Our target was a heavy-metal-associated domain-containing protein from Acidocella sp., or possibly one domain of it: MTGIQKAEGQWHEFAVPEMHCGGCVRAIEAAVKAVEPDALVVAELEARRVKVKGTLAAGVYQEAIEGAGFDARLV

Our starting binder was this nanobody: EVQLVESGGGLVQAGESLRLSCAASGSIIARGYPGWYRQPPGKQREGVAAINRYGRLRYAESVKGRFAISKANAKNTVYLQMNSLRPEDTAVYYCKVARRGVDYWGQGTQVTVSS

The site combined a helical surface of the target (Ala27, Glu63, Glu66, Gly67, Ala68) with loop residues (Glu18, Gly69, Phe70, Asp71). It offered four acidic side chains, an aromatic ring and accessible backbone, and all three CDR loops of the nanobody reached it. Numbering is sequential along each chain, with no antibody scheme.

Every structure and every effect on binding came from computational prediction, and nothing was measured.

Trial 1 made Tyr33Arg + Tyr54Gln in the starting design. Tyr33, in CDR1, rested against target Glu66, while Tyr54, in CDR2, touched and hydrogen-bonded to target Asp71. Predicted binding was reduced. No reliable complex emerged, perhaps because flexible polar side chains replaced two packing rings.

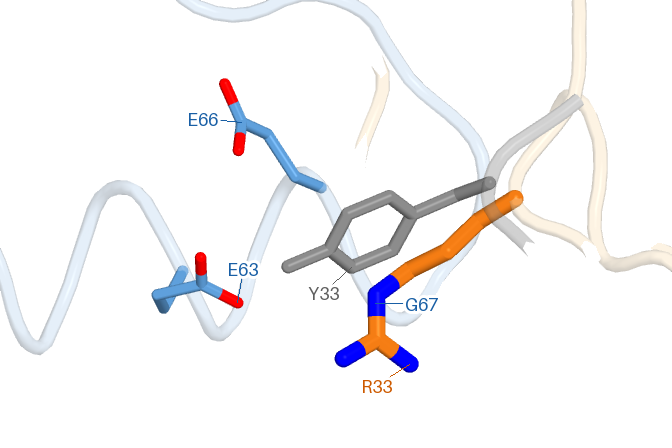
Tyr33Arg near target Glu63, Glu66 and Gly67, with the old side chain gray, the new one orange and target residues blue. In every panel, a dashed line is a polar contact in that particular model; the text counts only contacts that most of the models share.

Trial 2 was Arg58Lys + Val102Ile. In CDR2, Arg58 lay against target Glu63 in a salt bridge; in CDR3, Val102 grazed target Ala68. Computed binding was about the same, so the starting design stayed. Lys58 kept the bridge and Ile102 remained peripheral, as might be expected of conservative substitutions.

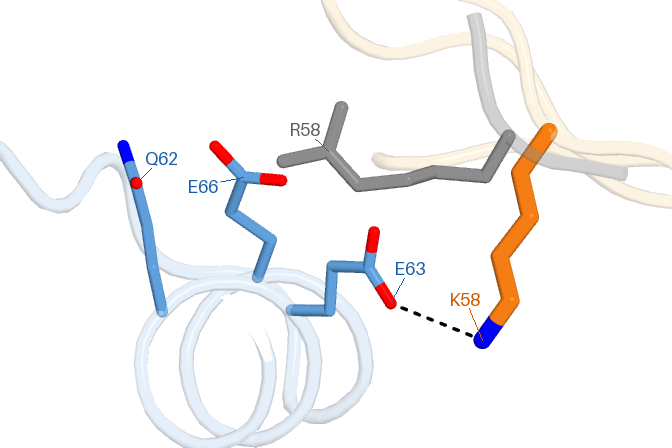
Arg58Lys beside target Gln62, Glu63 and Glu66.

Trial 3 was Arg100Leu + Val102Ile. Arg100, in CDR3, leaned on target Phe70 and shared a backbone hydrogen bond with Gly69, while Val102 skimmed Ala68. The modelled interaction gained greatly in strength, making this the best design so far.

Leu100 kept both contacts and added packing against target Glu18. Ile102 still only grazed Ala68, and binder Arg58 lost its packing on Glu63 but kept the salt bridge. Leucine may have fitted the aromatic ring and the carbon stem of the glutamate more snugly, although neither substitution was tried alone.

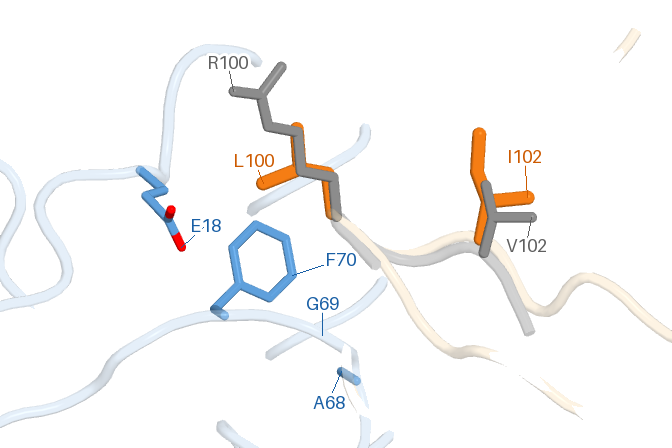
Arg100Leu + Val102Ile with target Glu18, Ala68, Gly69 and Phe70.

Trial 4 brought Leu100Met + Gly101Met, replacing that leucine against target Glu18 and Phe70, and a glycine whose backbone hydrogen-bonded to that of target Ala68. In short, the prediction was much worse binding. The binder could not be placed reliably; position 101 may have lacked room for a side chain.

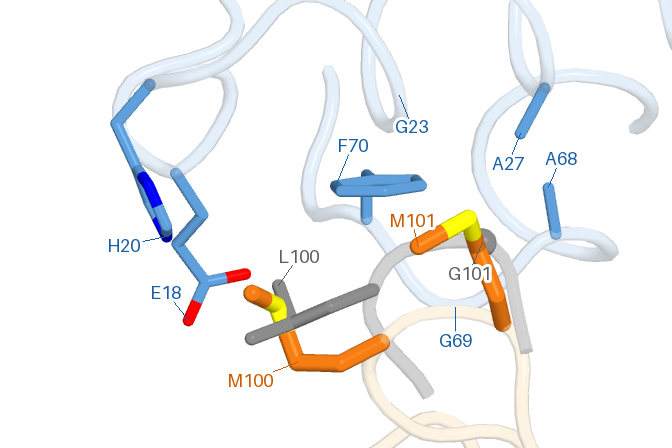
Leu100Met + Gly101Met near target Glu18, Ala27, Ala68 and Phe70.

Trial 5 changed the same two contacts with Leu100Phe + Gly101Pro. Predicted binding fell sharply, and the placement was uncertain. Proline restricts the backbone and has no amide hydrogen, so it may have disturbed the pairing of CDR3 with the target's backbone.

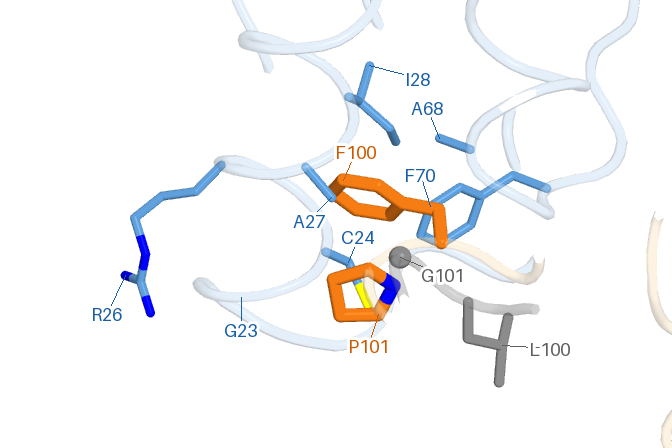
Leu100Phe + Gly101Pro laid onto the earlier pose, near target Ala27, Ala68 and Phe70.

Trial 6 was Leu57Thr + Arg58Lys, in CDR2. Leu57 had no consistent partner, and Arg58 formed its salt bridge with target Glu63. Computed binding was stronger, and both substitutions joined the best design so far. Thr57 likewise found no partner and Lys58 held the same bridge, so these contacts did not explain the gain.

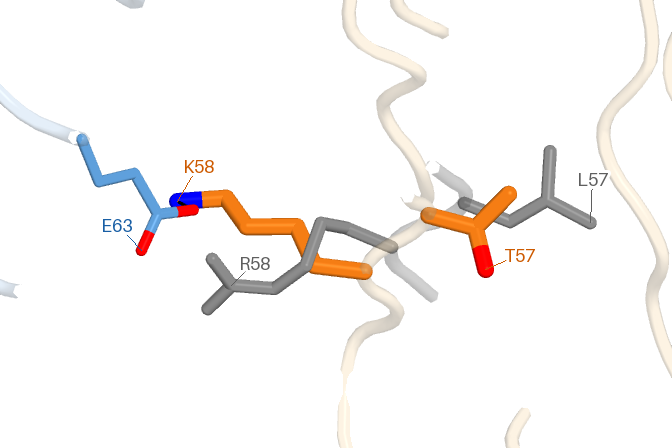
Leu57Thr + Arg58Lys with target Glu63.

Trial 7 was Tyr33Asn + Lys58Arg. By now Tyr33 hydrogen-bonded to target Glu63 and lay across Glu66 and Gly67, while Lys58 paired with Glu63. The modelled interaction lost much of its strength.

Asn33 bonded only to the backbone of target Glu66, and Arg58 shifted its bridge to Glu66 while touching Glu63. Binder Arg53 gained a bridge to target Asp71, and binder Ala98 met target Ala68. Possibly none of this replaced the ring's broad contact with the helix.

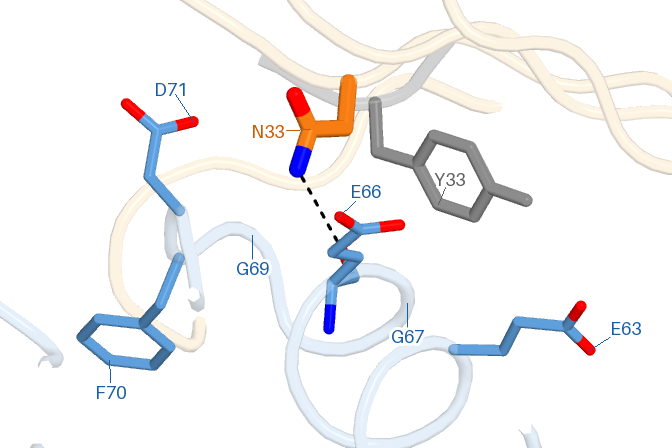
Tyr33Asn beside target Glu63, Glu66 and Gly67.

Trial 8 was Arg99Ile + Gly101Asn. Arg99, in CDR3, formed a salt bridge with target Glu18, and Gly101 bonded to the Ala68 backbone. The prediction came down to far worse binding, with no dependable complex. Lost charge, crowding at 101, or both could have been responsible.

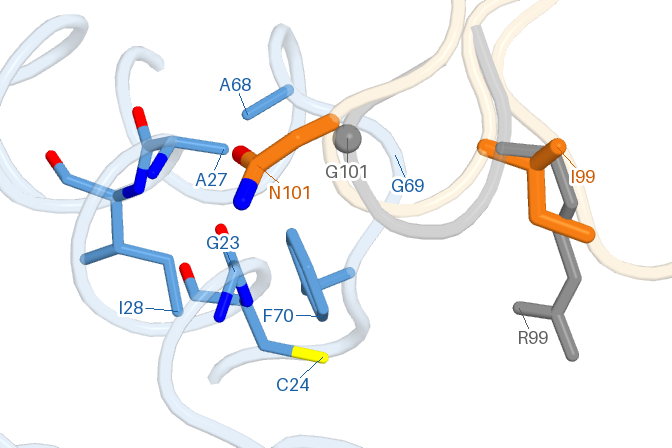
Arg99Ile + Gly101Asn laid onto the earlier pose, near target Ala27, Ala68 and Gly69.

Trial 9 was Arg53His + Tyr54Leu. Both CDR2 residues touched target Asp71, with Tyr54 adding a hydrogen bond and Arg53 a bridge to Glu18. Predicted binding was greatly reduced. His53 kept only the packing and Leu54 had no steady partner, although binder Arg31 now paired with target Glu18. The lost polar contacts probably mattered.

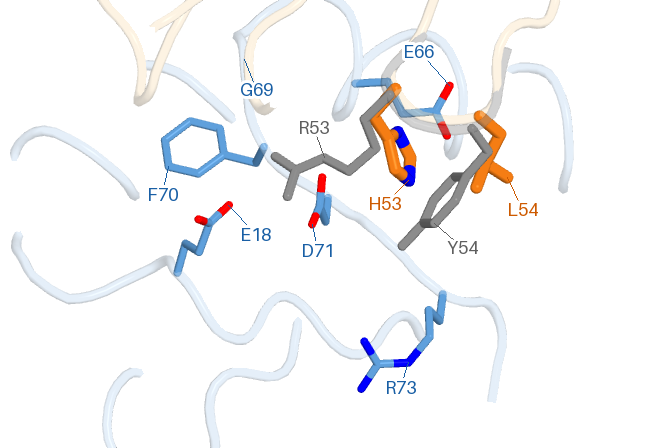
Arg53His + Tyr54Leu near target Glu18, Asp71 and Arg73.

Trial 10, Tyr33Ile + Leu100Phe, replaced the tyrosine on the target's helix and the leucine against its Glu18 and Phe70. Computed binding was far weaker, with no convincing placement. Isoleucine lacks tyrosine's hydroxyl and flat face, and phenylalanine may have been too bulky.

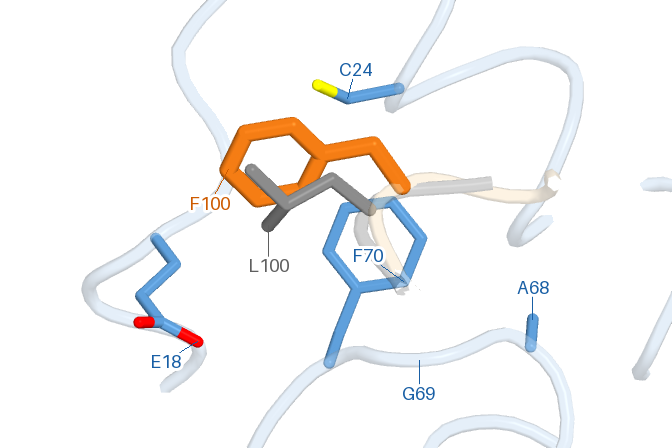
Leu100Phe near target Glu18, Cys24 and Phe70.

Trial 11 was Tyr33Ser + Gly101Ile. Tyr33 contacted target Glu63, Glu66 and Gly67, and Gly101 bonded to Ala68. The modelled interaction weakened drastically, and its geometry was uncertain. Serine's hydroxyl may have fallen short of the helix, while branched isoleucine may have obstructed the close approach of the backbones.

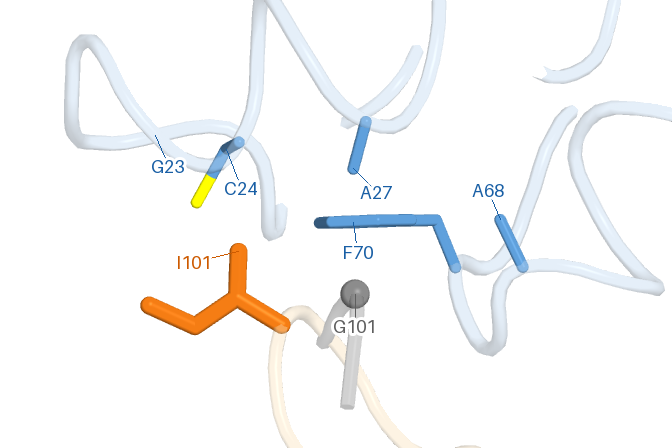
Gly101Ile near target Ala27, Ala68 and Phe70.

Trial 12, Tyr33Gln + Leu100Val, changed the residues covering target Glu66 and Gly67, and Glu18 and Phe70, respectively. Briefly, much worse binding was expected. Gln33 touched only Glu66, and Val100 kept Phe70 and the backbone bond but lost Glu18. Although binder Ala98 settled against target Ala68, the smaller side chains probably covered too little surface.

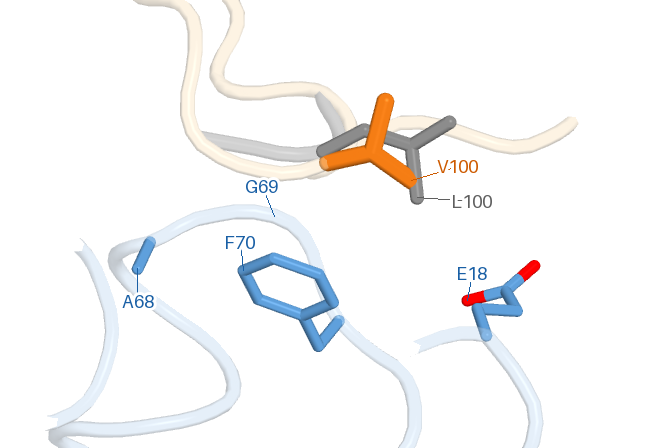
Leu100Val with target Glu18, Gly69 and Phe70.

Trial 13 was Lys58Arg + Leu100Phe. Lys58 paired with target Glu63, and Leu100 sat against Glu18 and Phe70. Predicted binding was reduced. Yet those contacts survived, Arg58 added packing on Glu63, and binder Arg99 gained a hydrogen bond to the backbone of target Gly69. The contacts left this decline unexplained.

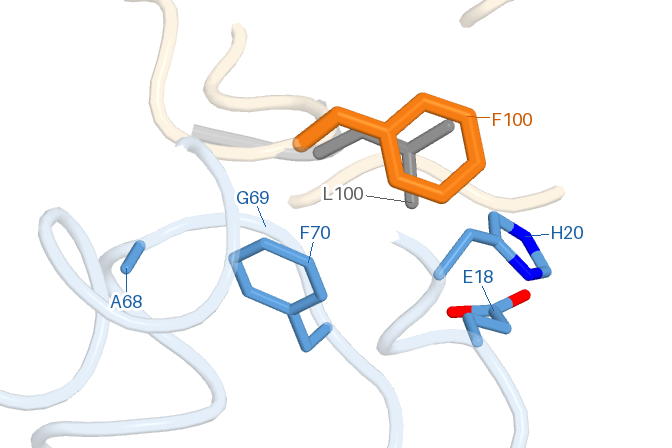
Leu100Phe near target Glu18, His20 and Phe70.

Trial 14 was Tyr33Phe + Leu100Val, replacing the tyrosine bonded to target Glu63 and the leucine on Glu18 and Phe70. Computed binding was much weaker.

Phe33 lost the hydrogen bond and now touched target Glu66, Gly69, Phe70 and Asp71. Val100 kept leucine's partners, and binder Arg53 gained a bridge to Asp71. The hydroxyl may have helped position the ring, but the shorter valine could also have been costly.

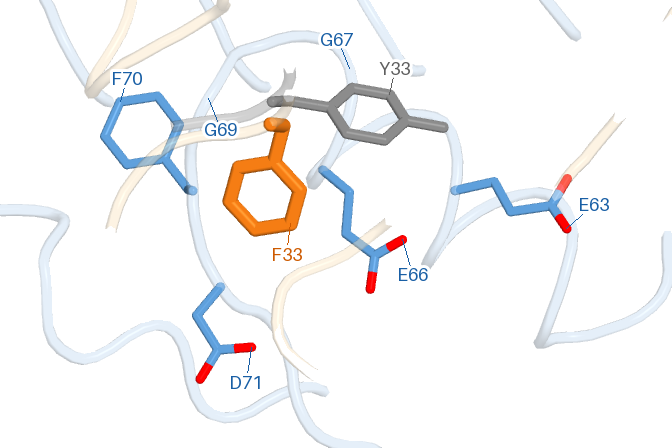
Tyr33Phe with target Glu63, Glu66, Phe70 and Asp71.

Trial 15 was Tyr33Gln + Arg99Asp. Tyr33 lay on the target's helix, and Arg99 paired with its Glu18. The modelled interaction lost a great deal of strength and had no trustworthy arrangement. Aspartate plausibly repelled Glu18, on top of any cost of losing the ring.

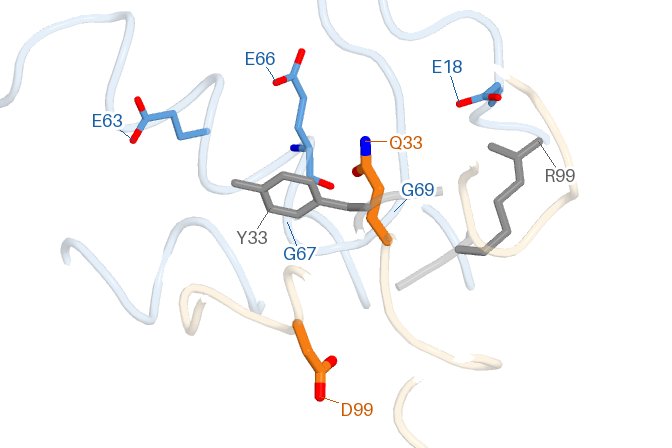
Tyr33Gln + Arg99Asp with target Glu18, Glu63 and Glu66.

Trial 16 was Ala98Pro + Ile102Gly, in CDR3. Ala98 brushed target Gly67, Ala68 and Gly69, and Ile102 grazed Ala68. The computed verdict was far worse binding, without a reliable complex. Stiffening one end of the loop and loosening the other may have distorted the contact residues between them.

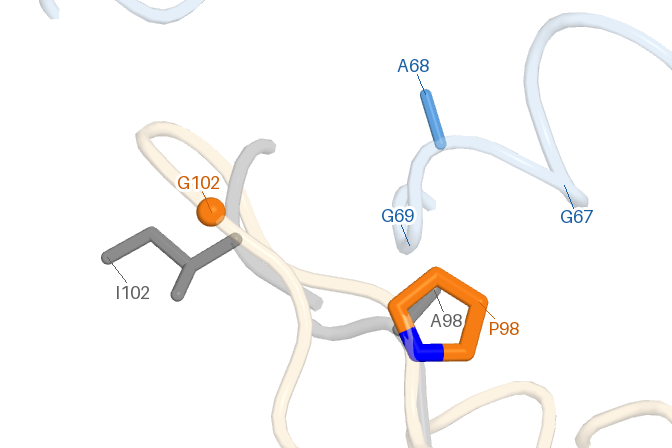
Ala98Pro + Ile102Gly laid onto the earlier pose, beside target Gly67, Ala68 and Gly69.

Trial 17, Lys58Gly + Arg99Leu, changed the salt-bridge partners of target Glu63 and Glu18. Predicted binding dropped steeply, leaving the binder's position in doubt. Removing two positive charges probably lessened its attraction to this acidic site.

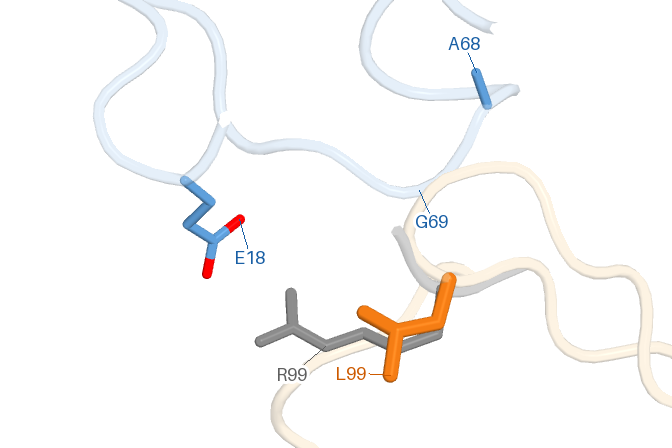
Arg99Leu laid onto the earlier pose, near target Glu18, Ala68 and Gly69.

Trial 18 was Tyr54Asn + Arg99Leu. Tyr54 held target Asp71, and Arg99 paired with Glu18. Computed binding was far weaker. Asn54 had no lasting contact and Leu99 only brushed target Ala68 and Gly69. A new bridge from binder Arg53 to Asp71 apparently could not compensate.

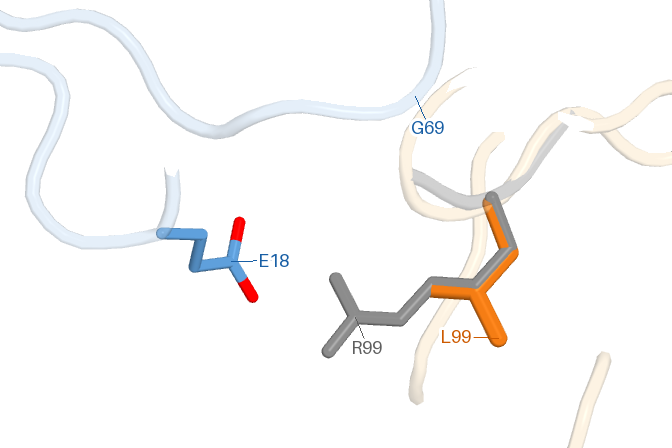
Arg99Leu with target Glu18 and Gly69.

Trial 19 was Asn52His + Ala98His. Asn52, in CDR2, hydrogen-bonded to target Glu66, and Ala98 skimmed Gly67 through Gly69. The modelled interaction was far weaker than that of the best design so far. No credible placement emerged, perhaps because histidine rings crowded spaces suited to smaller residues.

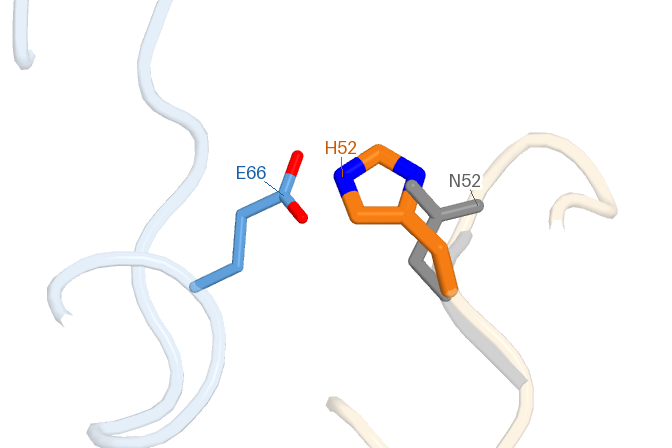
Asn52His laid onto the earlier pose, beside target Glu66.

The overall best came from trial 6, carried Leu57Thr + Arg58Lys + Arg100Leu + Val102Ile, and was predicted to bind far better than the start: EVQLVESGGGLVQAGESLRLSCAASGSIIARGYPGWYRQPPGKQREGVAAINRYGRTKYAESVKGRFAISKANAKNTVYLQMNSLRPEDTAVYYCKVARLGIDYWGQGTQVTVSS

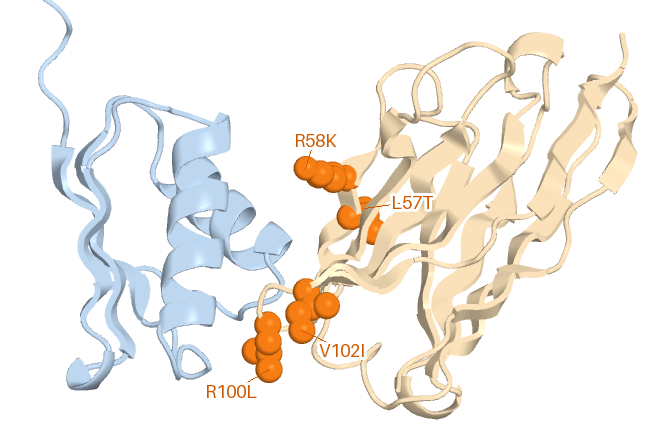
The final complex, with the target pale blue, the binder pale orange and the changed side chains as orange spheres.

So what did this target want? The predictions favored positive binder side chains facing its acids: Arg53 and Arg99 at Glu18, Arg56 at Glu66, and Lys58 at Glu63. They favored hydrogen bonds to the acids too, from binder Asn52 to Glu66, Tyr33 to Glu63 and Tyr54 to Asp71, with both tyrosines also supplying packing. In CDR3 they favored a medium-sized hydrophobic residue, Leu100, against target Glu18 and Phe70, followed by Gly101, the two pairing with the backbone of target Gly69 and Ala68. Binder Thr57 and Ile102 came along with no clear contact role.

Because substitutions came in pairs, the lessons for single positions remained inferences. Still, the predictions disfavored every variant that replaced either of those tyrosines, removed the positive charge at 99, gave 101 a side chain, exchanged Leu100 for valine, methionine or phenylalanine, or put proline or histidine at 98.